# Editing a nanobody against an Hpt domain

The starting design is a 124-residue nanobody (VHH) that sits against the helices of an Hpt domain-containing protein from Paracoccaceae.

Target sequence: MSGMIAWSRVNELREEIGNEDFDEVVALLLREVEEVIGRLRDAPEIERMEADLHFVKGSALNLGFRSLAELCDLGERQCAAGAANEVRLEEIIGAYERSKTRFQSEMPRFLGS

Starting nanobody: DVQLVESGGGLVHPGGSLRLSCAASGRFFSFKVFGWFRQAPGKDREFVAAIYRYSGSTYYADSVQGRFTISRDNDKNSVYLQMNSLKPEDTAVYYCAATYLSTDVGSSDYYPYWGRGTQVTVSS

Structure prediction before any mutation:
Amino acid sequence: MSGMIAWSRVNELREEIGNEDFDEVVALLLREVEEVIGRLRDAPEIERMEADLHFVKGSALNLGFRSLAELCDLGERQCAAGAANEVRLEEIIGAYERSKTRFQSEMPRFLGS
Amino acid sequence: DVQLVESGGGLVHPGGSLRLSCAASGRFFSFKVFGWFRQAPGKDREFVAAIYRYSGSTYYADSVQGRFTISRDNDKNSVYLQMNSLKPEDTAVYYCAATYLSTDVGSSDYYPYWGRGTQVTVSS
């Protein structure tokens, strides 16, 4: 059963890079993803969409945001096939917001292990 | 905030050499892996080489093994691609990429950060 956040991945990355670097990486990725999400919400540009979705996908995979990565992967493939108008931006934006909320609210439970 | 800037592309005859550079800038330089990818006109982006920043371990695509060498300078947050014995089929835009993940370094999916690319043309 696929979870919204792959917490085992999050813990493995934290252990690999260290707590200080992990916090900084998370803050950076979230800030930059939110900037892209904002552009997709307010002024999506067809010609940037594939690259934007790739960035969000890669960031999601780095952060363990599994559901978001899957939606961005589908959207990226749609852009590559000339079907950028079929990308479900509202679903992607919603998945980001839910993943961020879950991540921030639940992260204290997973950090201690 | 994070920016990757490639340089060193150009036009070269078959059998020649080029050295590509990629400088990372911004506040957070904790990338685990730098990668080089390339894309020829009408083709998918393909993996070329990757280097783990701390161990220095390297991976190469079969098509460039023995001809290309990836290296890094962690003090300058830079990565390099020395390309020798260049062939016309090496013609492409070359992209630097970076990720915090240490697995699956040959998949472009796992790299959030990309440069704008530098053109390499191998032609007589």
């Amino acid at each position: 059963m696929s979870g919204m956040i792959a917490w085992s991945r999050v813990n493995e990355l934290r252990e690999e890079i260290g707590n200080e670097d992990f916090d900084e990486v998370v803050a950076l990725l979230l800030r930059e993803v939110e900037e892209v999400i904002g552009r997709l919400r307010d002024a999506p540009e067809i010609e940037r969409m594939e690259a934007d979705l790739h960035f969000v996908k890669g960031s999601a995979l780095n952060l363990g945001f599994r559901s978001l990565a899957e939606l961005c992967d589908l959207g990226e493939r749609q852009c590559a096939a000339g079907a950028a108008n079929e990308v479900r931006l509202e679903e992607i934006i919603g998945a980001y917001e839910r993943s961020k909320t879950r991540f921030q609210s639940e992260m204290p439970r997973f950090l201690g292990s | 905030d994070v920016q990757l800037v490639e340089s060193g592309g150009g036009l070269v005859h078959p059998g020649g050499s080029l050295r590509l550079s990629c400088a990372a800038s911004g506040r957070f330089f904790s990338f685990k892996v730098f990668g080089w990818f390339r894309q020829a006109p009408g083709k998918d982006r393909e993996f070329v080489a990757a280097i783990y920043r701390y161990s220095g371990s390297t991976y190469y695509a079969d098509s460039v093994q023995g001809r290309f060498t990836i290296s890094r300078d962690n003090d300058k947050n830079s990565v390099y691609l020395q390309m020798n014995s260049l062939k016309p089929e090496d013609t492409a835009v070359y992209y630097c990429a970076a990720t915090y993940l240490s697995t699956d370094v040959g998949s472009s999916d796992y790299y959030p950060y990309w440069g704008r690319g530098t053109q390499v043309t191998v032609s007589s």

Every structure and binding outcome described here is computed, and none is measured. Residues are numbered sequentially along each chain, without an antibody numbering scheme.

The nanobody's CDR3 loop supplies most of the interface. Its T99 side chain and the backbones of its Y100 and Y110 hydrogen-bond to target N62. Binder Y100 lies against target V25 and L29, binder P112 against target F55 and G58, and binder Y113 against target L29, E32 and F55. Binder D109 forms a salt bridge with target K57. From CDR1, K32 reaches target E16 and I17, while the framework touches target R31, E32 and H54.

Edits always name binder residues. Each variant is made from and compared with the baseline, the best design so far, which at first is the starting design.

Variant 1. F28Y+K32R+Y111Q is a poorer predicted binder than the baseline. Before the edits, binder K32 hydrogen-bonds to the backbone of target E16, F28 in CDR1 has no lasting contact, and Y111 in CDR3 only grazes target H54. The variant cannot be placed reliably on the target, so there are no new contacts to read, and no single edit can take the blame.

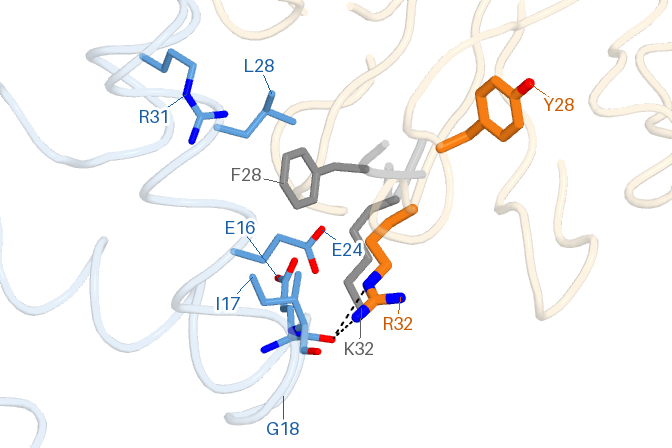
K32R and F28Y near target E16, I17, E24, L28 and R31, with old side chains in gray, new ones in orange and target residues in blue. Throughout, dashed lines are the polar contacts of just the one model drawn; the text goes by what most predictions agree on, which may be fewer bonds.

Variant 2. With Y113M, the nanobody is predicted to bind more weakly. This CDR3 tyrosine rests against target L29 and F55 and hydrogen-bonds to target E32. Methionine is hydrophobic but flexible, with neither a ring nor a side-chain hydrogen-bond donor. Those losses may be the cause, although the model finds no dependable arrangement in which to check.

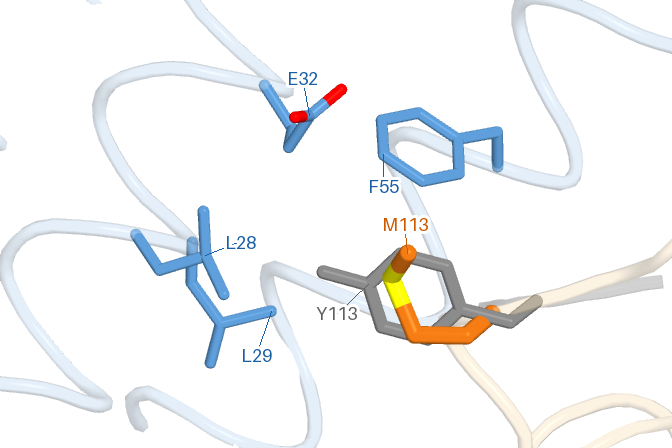
Y113M with target L28, L29, E32 and F55.

Variant 3. S102D leaves predicted binding about the same. In CDR3, serine's hydrogen bond to target E16 gives way to a carboxylate close to that glutamate's own negative charge. Binder K32 also loses its bond to the backbone of the same residue. Both changes look unfavorable, so the contacts do not explain the tolerance. The edit is not kept.

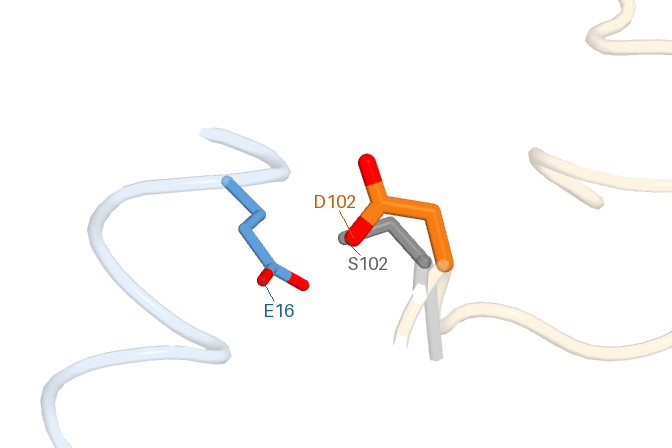
S102D beside target E16.

Variant 4. Y113W is about as likely to bind as the baseline, by the model. Tryptophan keeps the contact with target L29 and the hydrogen bond to target E32, though it no longer packs against target F55. Binder Y100 meanwhile trades target L29 for I17. An aromatic ring with a donor seems an adequate stand-in for tyrosine, but the baseline stays as it is.

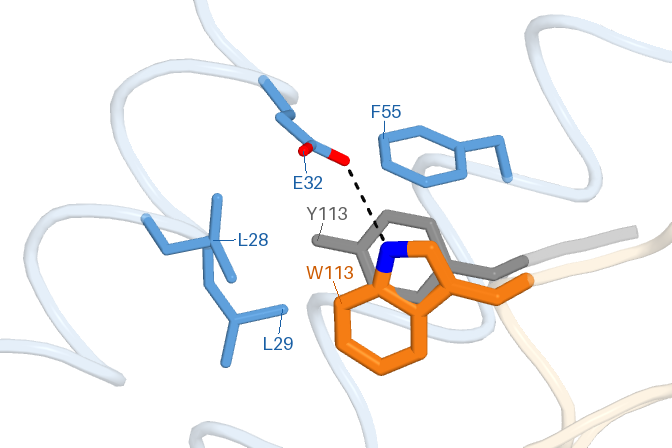
Y113W among target L28, L29, E32 and F55.

Variant 5. F28Y+P112T+Y113D is a far poorer predicted binder. The edits replace both the proline that covers target F55, G58 and N62 and the tyrosine that bonds to target E32. No trustworthy complex emerges. Threonine could loosen the loop, and aspartate could repel the glutamate, but these effects cannot be separated from each other or from the CDR1 edit.

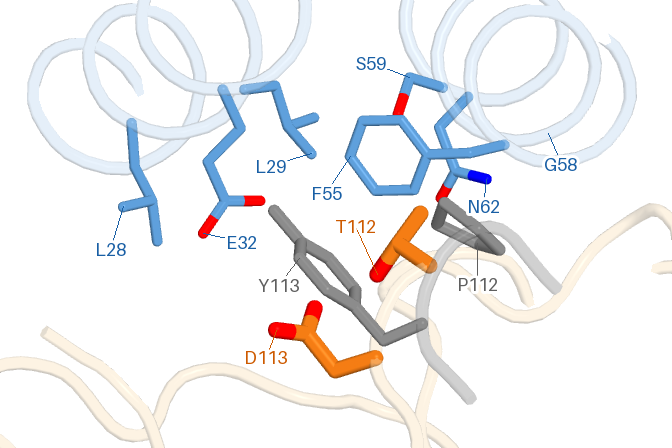
P112T and Y113D with target L29, E32, F55, G58 and N62.

Variant 6. D109W is predicted to bind more weakly. The CDR3 aspartate pairs with target K57, although it also lies near the acidic target residues D73 and E76. Tryptophan instead spreads over target K57, L61 and D73. Elsewhere, binder F28 gains contact with target D21 and V25, and binder Y100 stops packing against target N62. The added surface apparently fails to repay the lost salt bridge.

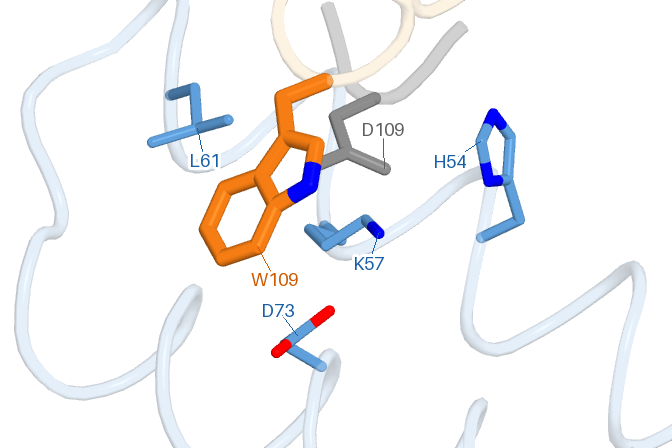
D109W with target H54, K57, L61 and D73.

Variant 7. Y113R makes the nanobody less likely to bind, by the model. Arginine might be expected to pair with target E32, yet it keeps only the contact with target F55. Binder S108 also loses its backbone bond to target H54, and binder P112 its contact with target N62. Taken with methionine and tryptophan, this suggests that position 113 needs a donor held on an aromatic ring.

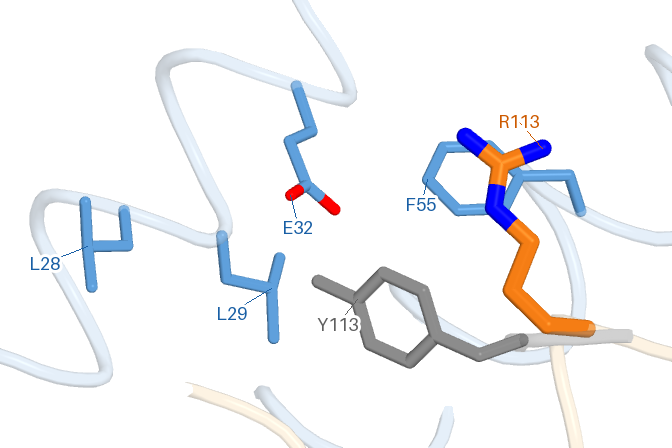
Y113R near target L28, L29, E32 and F55.

Variant 8. V105P is a far better predicted binder and becomes the baseline. Neither valine nor proline at this CDR3 position makes a persistent contact with the target, so the contacts offer no explanation. Proline's ring restricts backbone rotation, and one plausible reading is that it holds the loop in a shape that presents the contacting residues well.

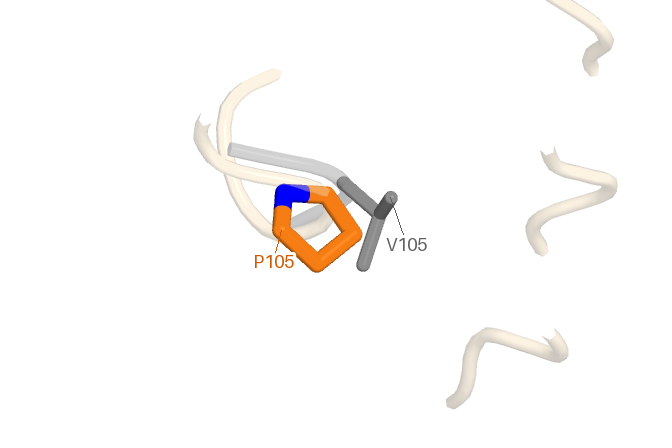
V105P, with no target residue close enough to be drawn.

Variant 9. F29R+S30Y+K32R is predicted to bind about as tightly as the new baseline. All the edits lie in CDR1. Binder R29 forms a salt bridge with target D21, where phenylalanine only brushed target L28. Binder Y30 exchanges serine's hydrogen bond to target D21 for one to E24, and lies across target D21, V25 and L28. Binder R32 forms a salt bridge with target E16, which lysine scarcely reaches in this baseline. Binder Y113, however, loses target L29. The richer interface brings no net predicted gain, and the variant is set aside.

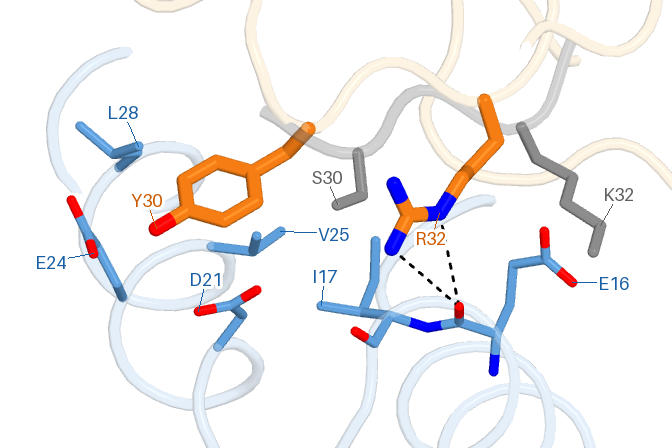
S30Y and K32R with target E16, I17, D21, E24, V25 and L28.

Variant 10. S30Y+K32R+Y52R is predicted to bind more tightly, and all three edits join V105P in the baseline. Binder Y30 again bonds to target E24 and covers target D21 and V25. Binder R32 lies along target E16 and I17 and hydrogen-bonds to their backbones, which suits arginine's long reach. Position 52, in CDR2, has no stable contact before or after. Since variant 9 shares S30Y+K32R, the difference could come from adding R52, retaining F29, or both.

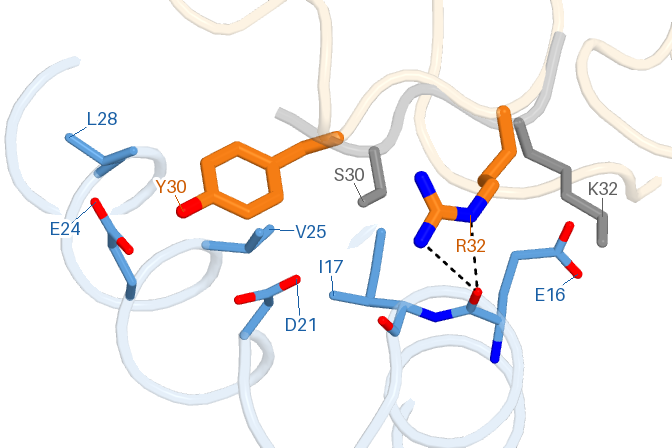
S30Y and K32R beside target E16, I17, D21, E24 and V25.

Variant 11. With P112R, the design is far less likely to bind, by the model. Proline sits against target F55 and G58, where glycine's lack of a side chain lets the loop come close to the helix. A long, charged arginine probably does not fit there, and it also removes proline's backbone restraint. The variant's placement is too uncertain to confirm either idea.

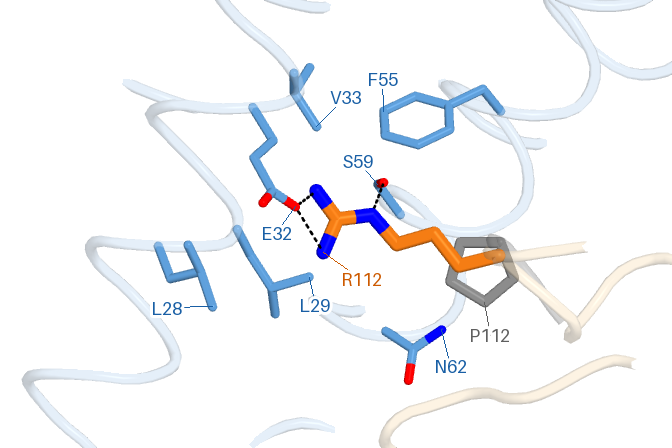
P112R with target L29, E32, F55, S59 and N62.

Variant 12. Y111S is a much poorer predicted binder. This CDR3 position hydrogen-bonds to target H54 through its backbone, and serine keeps that bond, so the target contacts do not account for the drop. The tyrosine ring may instead work within the nanobody, supporting the fold of the loop.

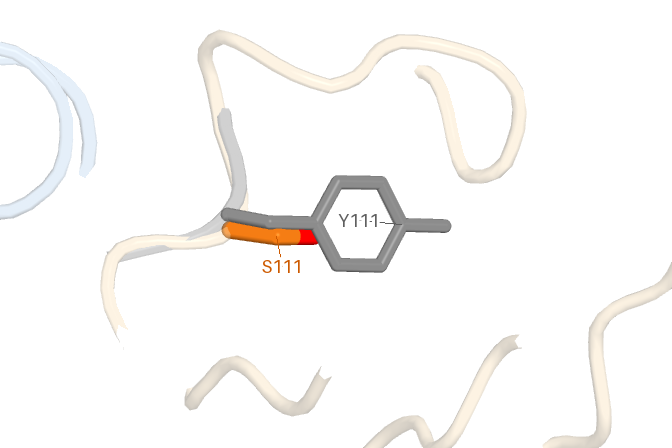
Y111S, with no target residue near enough to show.

Variant 13. Y111M is predicted to bind far more weakly than the baseline. The backbone bond to target H54 survives again, but the binder's framework residue W114 no longer rests against that histidine. If position 111 does brace the loop, a flexible hydrophobic chain appears to be no substitute for a ring.

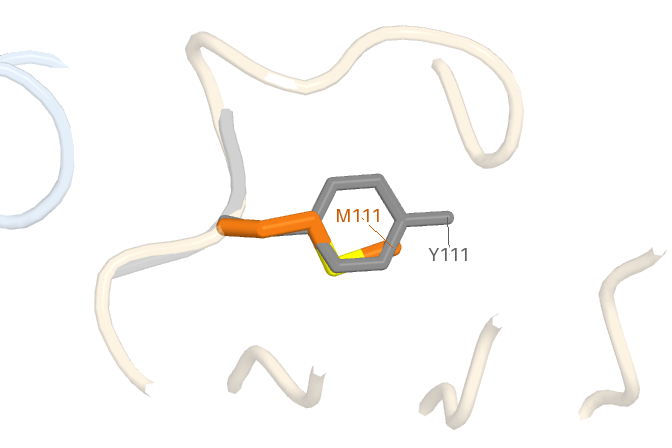
Y111M, with no target residue within drawing range.

Variant 14. Y30W+T99A+Y100Q gives a far poorer predicted binder, with no reliable placement on the target. The edits remove the binder's Y30 hydroxyl near target E24, its T99 hydroxyl near target N62, and its Y100 ring, which lies against target I17, V25 and L29. Polar glutamine seems ill suited to that hydrophobic patch, but any of the edits could contribute.

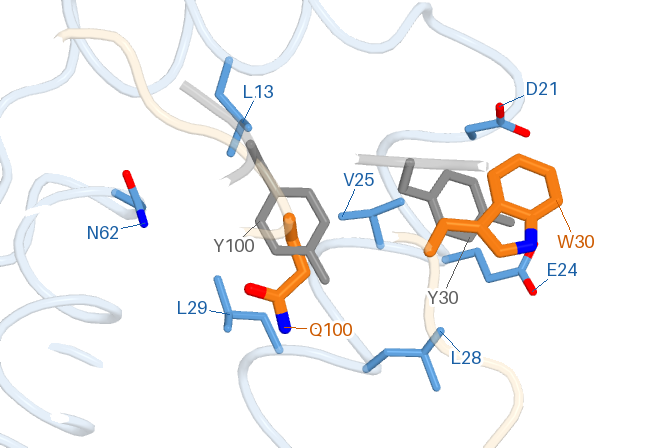
Y100Q and Y30W with target L13, D21, E24, V25, L29 and N62.

Variant 15. Y111W is less likely to bind, by the model. The backbone bond to target H54 remains, and binder R32 even gains a salt bridge with target D21, so the contacts again leave the result unexplained. The loss is smaller than with serine or methionine, which fits the idea that an aromatic ring supports the loop and that tyrosine has the more suitable shape.

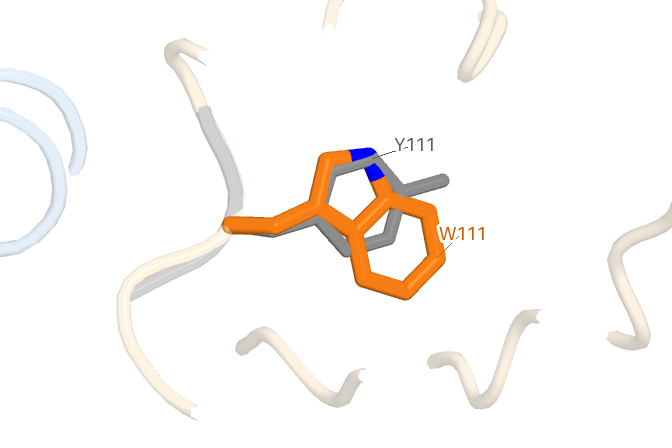
Y111W, with no target residue close enough to appear.

Variant 16. With Y100L, predicted binding is much weaker. Leucine preserves the backbone bond to target N62 and the contact with target V25, but it gives up target I17 and L29 while picking up L13. Being hydrophobic does not seem to be enough here. Tyrosine's long, flat side chain probably spans the patch in a way that shorter, branched leucine cannot.

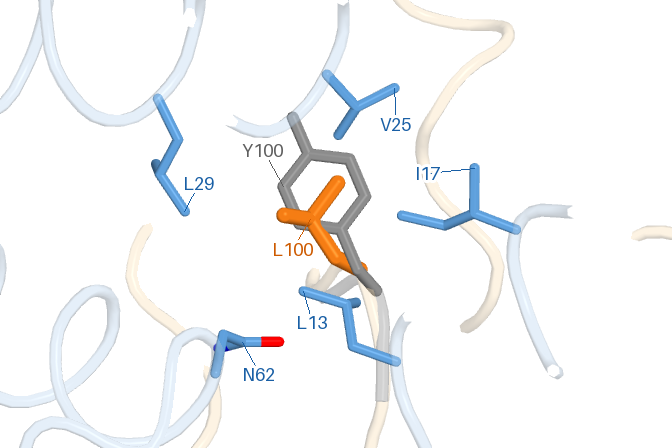
Y100L among target L13, I17, V25, L29 and N62.

Variant 17. Y110G is about as good a predicted binder as the baseline and is not carried forward. Removing this CDR3 side chain ends its contact with target L61, while the backbone still bonds to target N62. Binder L101 stops packing against target N62, and binder S102 loses its bond to target E16. The tyrosine ring seems to add little on balance, in contrast to its neighbor at 111.

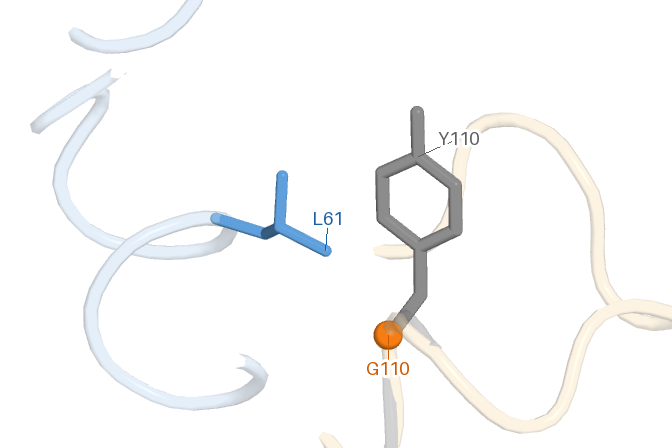
Y110G beside target L61.

Variant 18. Y110W is a better predicted binder and enters the baseline. Tryptophan keeps the contact with target L61 and the backbone bond to target N62, and it also reaches target R9. Binder Y30 gains target L28, while binder L101 and S102 lose the same contacts as with glycine. A broad indole ring packs well against arginine, so the gain may come from reaching surface that neither tyrosine nor glycine covers.

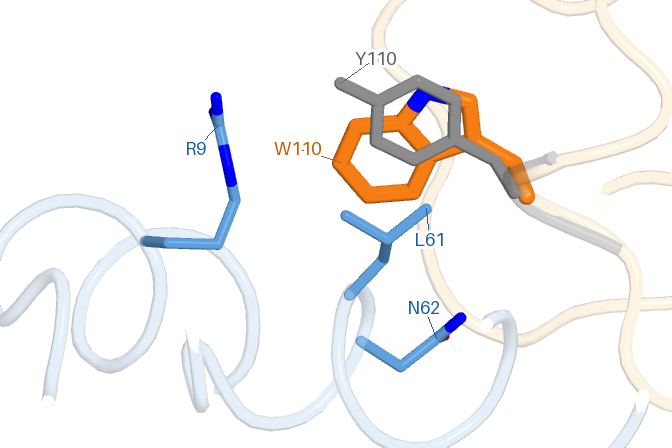
Y110W with target R9, L61 and N62.

Variant 19. S108N+D109E+P112A is predicted to bind far more weakly. In CDR3, N108 retains the backbone bond to target H54, and A112 still touches target F55 and G58. Binder E109 loses aspartate's salt bridge with target K57 and lies against target L61, still near the negative charge of D73. The broken charge pair and the loss of proline's stiffness are both plausible causes, and this variant cannot tell them apart.

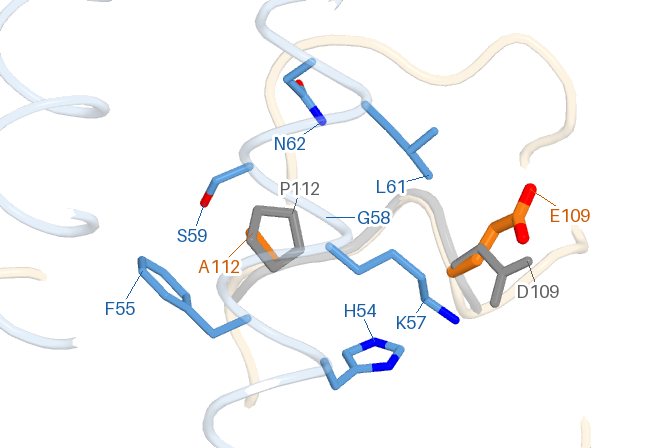
D109E and P112A with target H54, F55, K57, G58 and L61.

The best design overall is variant 18, which carries S30Y+K32R+Y52R+V105P+Y110W. It is a far better predicted binder than the starting design, and its interface is modelled with confidence.

Final nanobody: DVQLVESGGGLVHPGGSLRLSCAASGRFFYFRVFGWFRQAPGKDREFVAAIRRYSGSTYYADSVQGRFTISRDNDKNSVYLQMNSLKPEDTAVYYCAATYLSTDPGSSDWYPYWGRGTQVTVSS

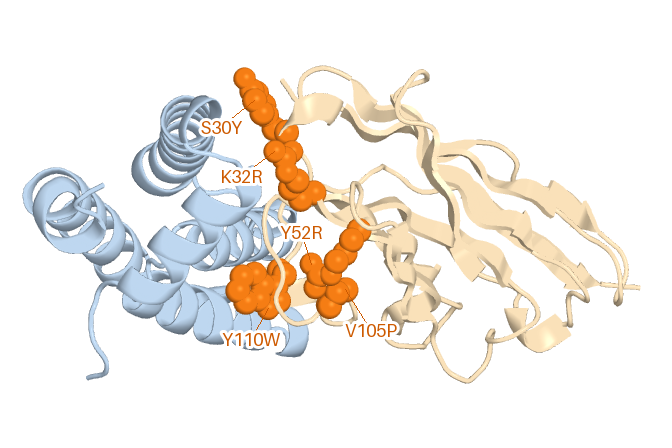
The whole final complex, with the target in pale blue, the binder in pale orange and the side chains that differ from the start as orange spheres.

Against this target, the predictions favor a CDR3 anchored on target N62, through the binder's T99 side chain and its backbone at 100, 101 and 110. Around that anchor they favor tyrosine at binder position 100 to span target I17, V25 and L29, and tryptophan at 110 to reach target R9 and L61. Binder position 113 does best with an aromatic donor, tyrosine or tryptophan, facing target E32. Compact proline at binder 112 suits target F55 and G58, and aspartate at binder 109 pairs with target K57.

The predictions also favor proline at binder 105 and tyrosine at 111, probably for the shape they give the loop. In CDR1, tyrosine at 30 and arginine at 32 extend the interface along the target from E16 to L28, although their predicted benefit appears only in the variant that also adds R52 and keeps F29.

The changes to avoid, by the model, are removing the ring at binder 100, 111 or 113, enlarging it at 111, placing a long charged side chain at 112, and trading the salt bridge at 109 for bulk. Extra contacts alone are a poor guide to predicted binding, and a side chain with no visible hold on the target may still matter greatly.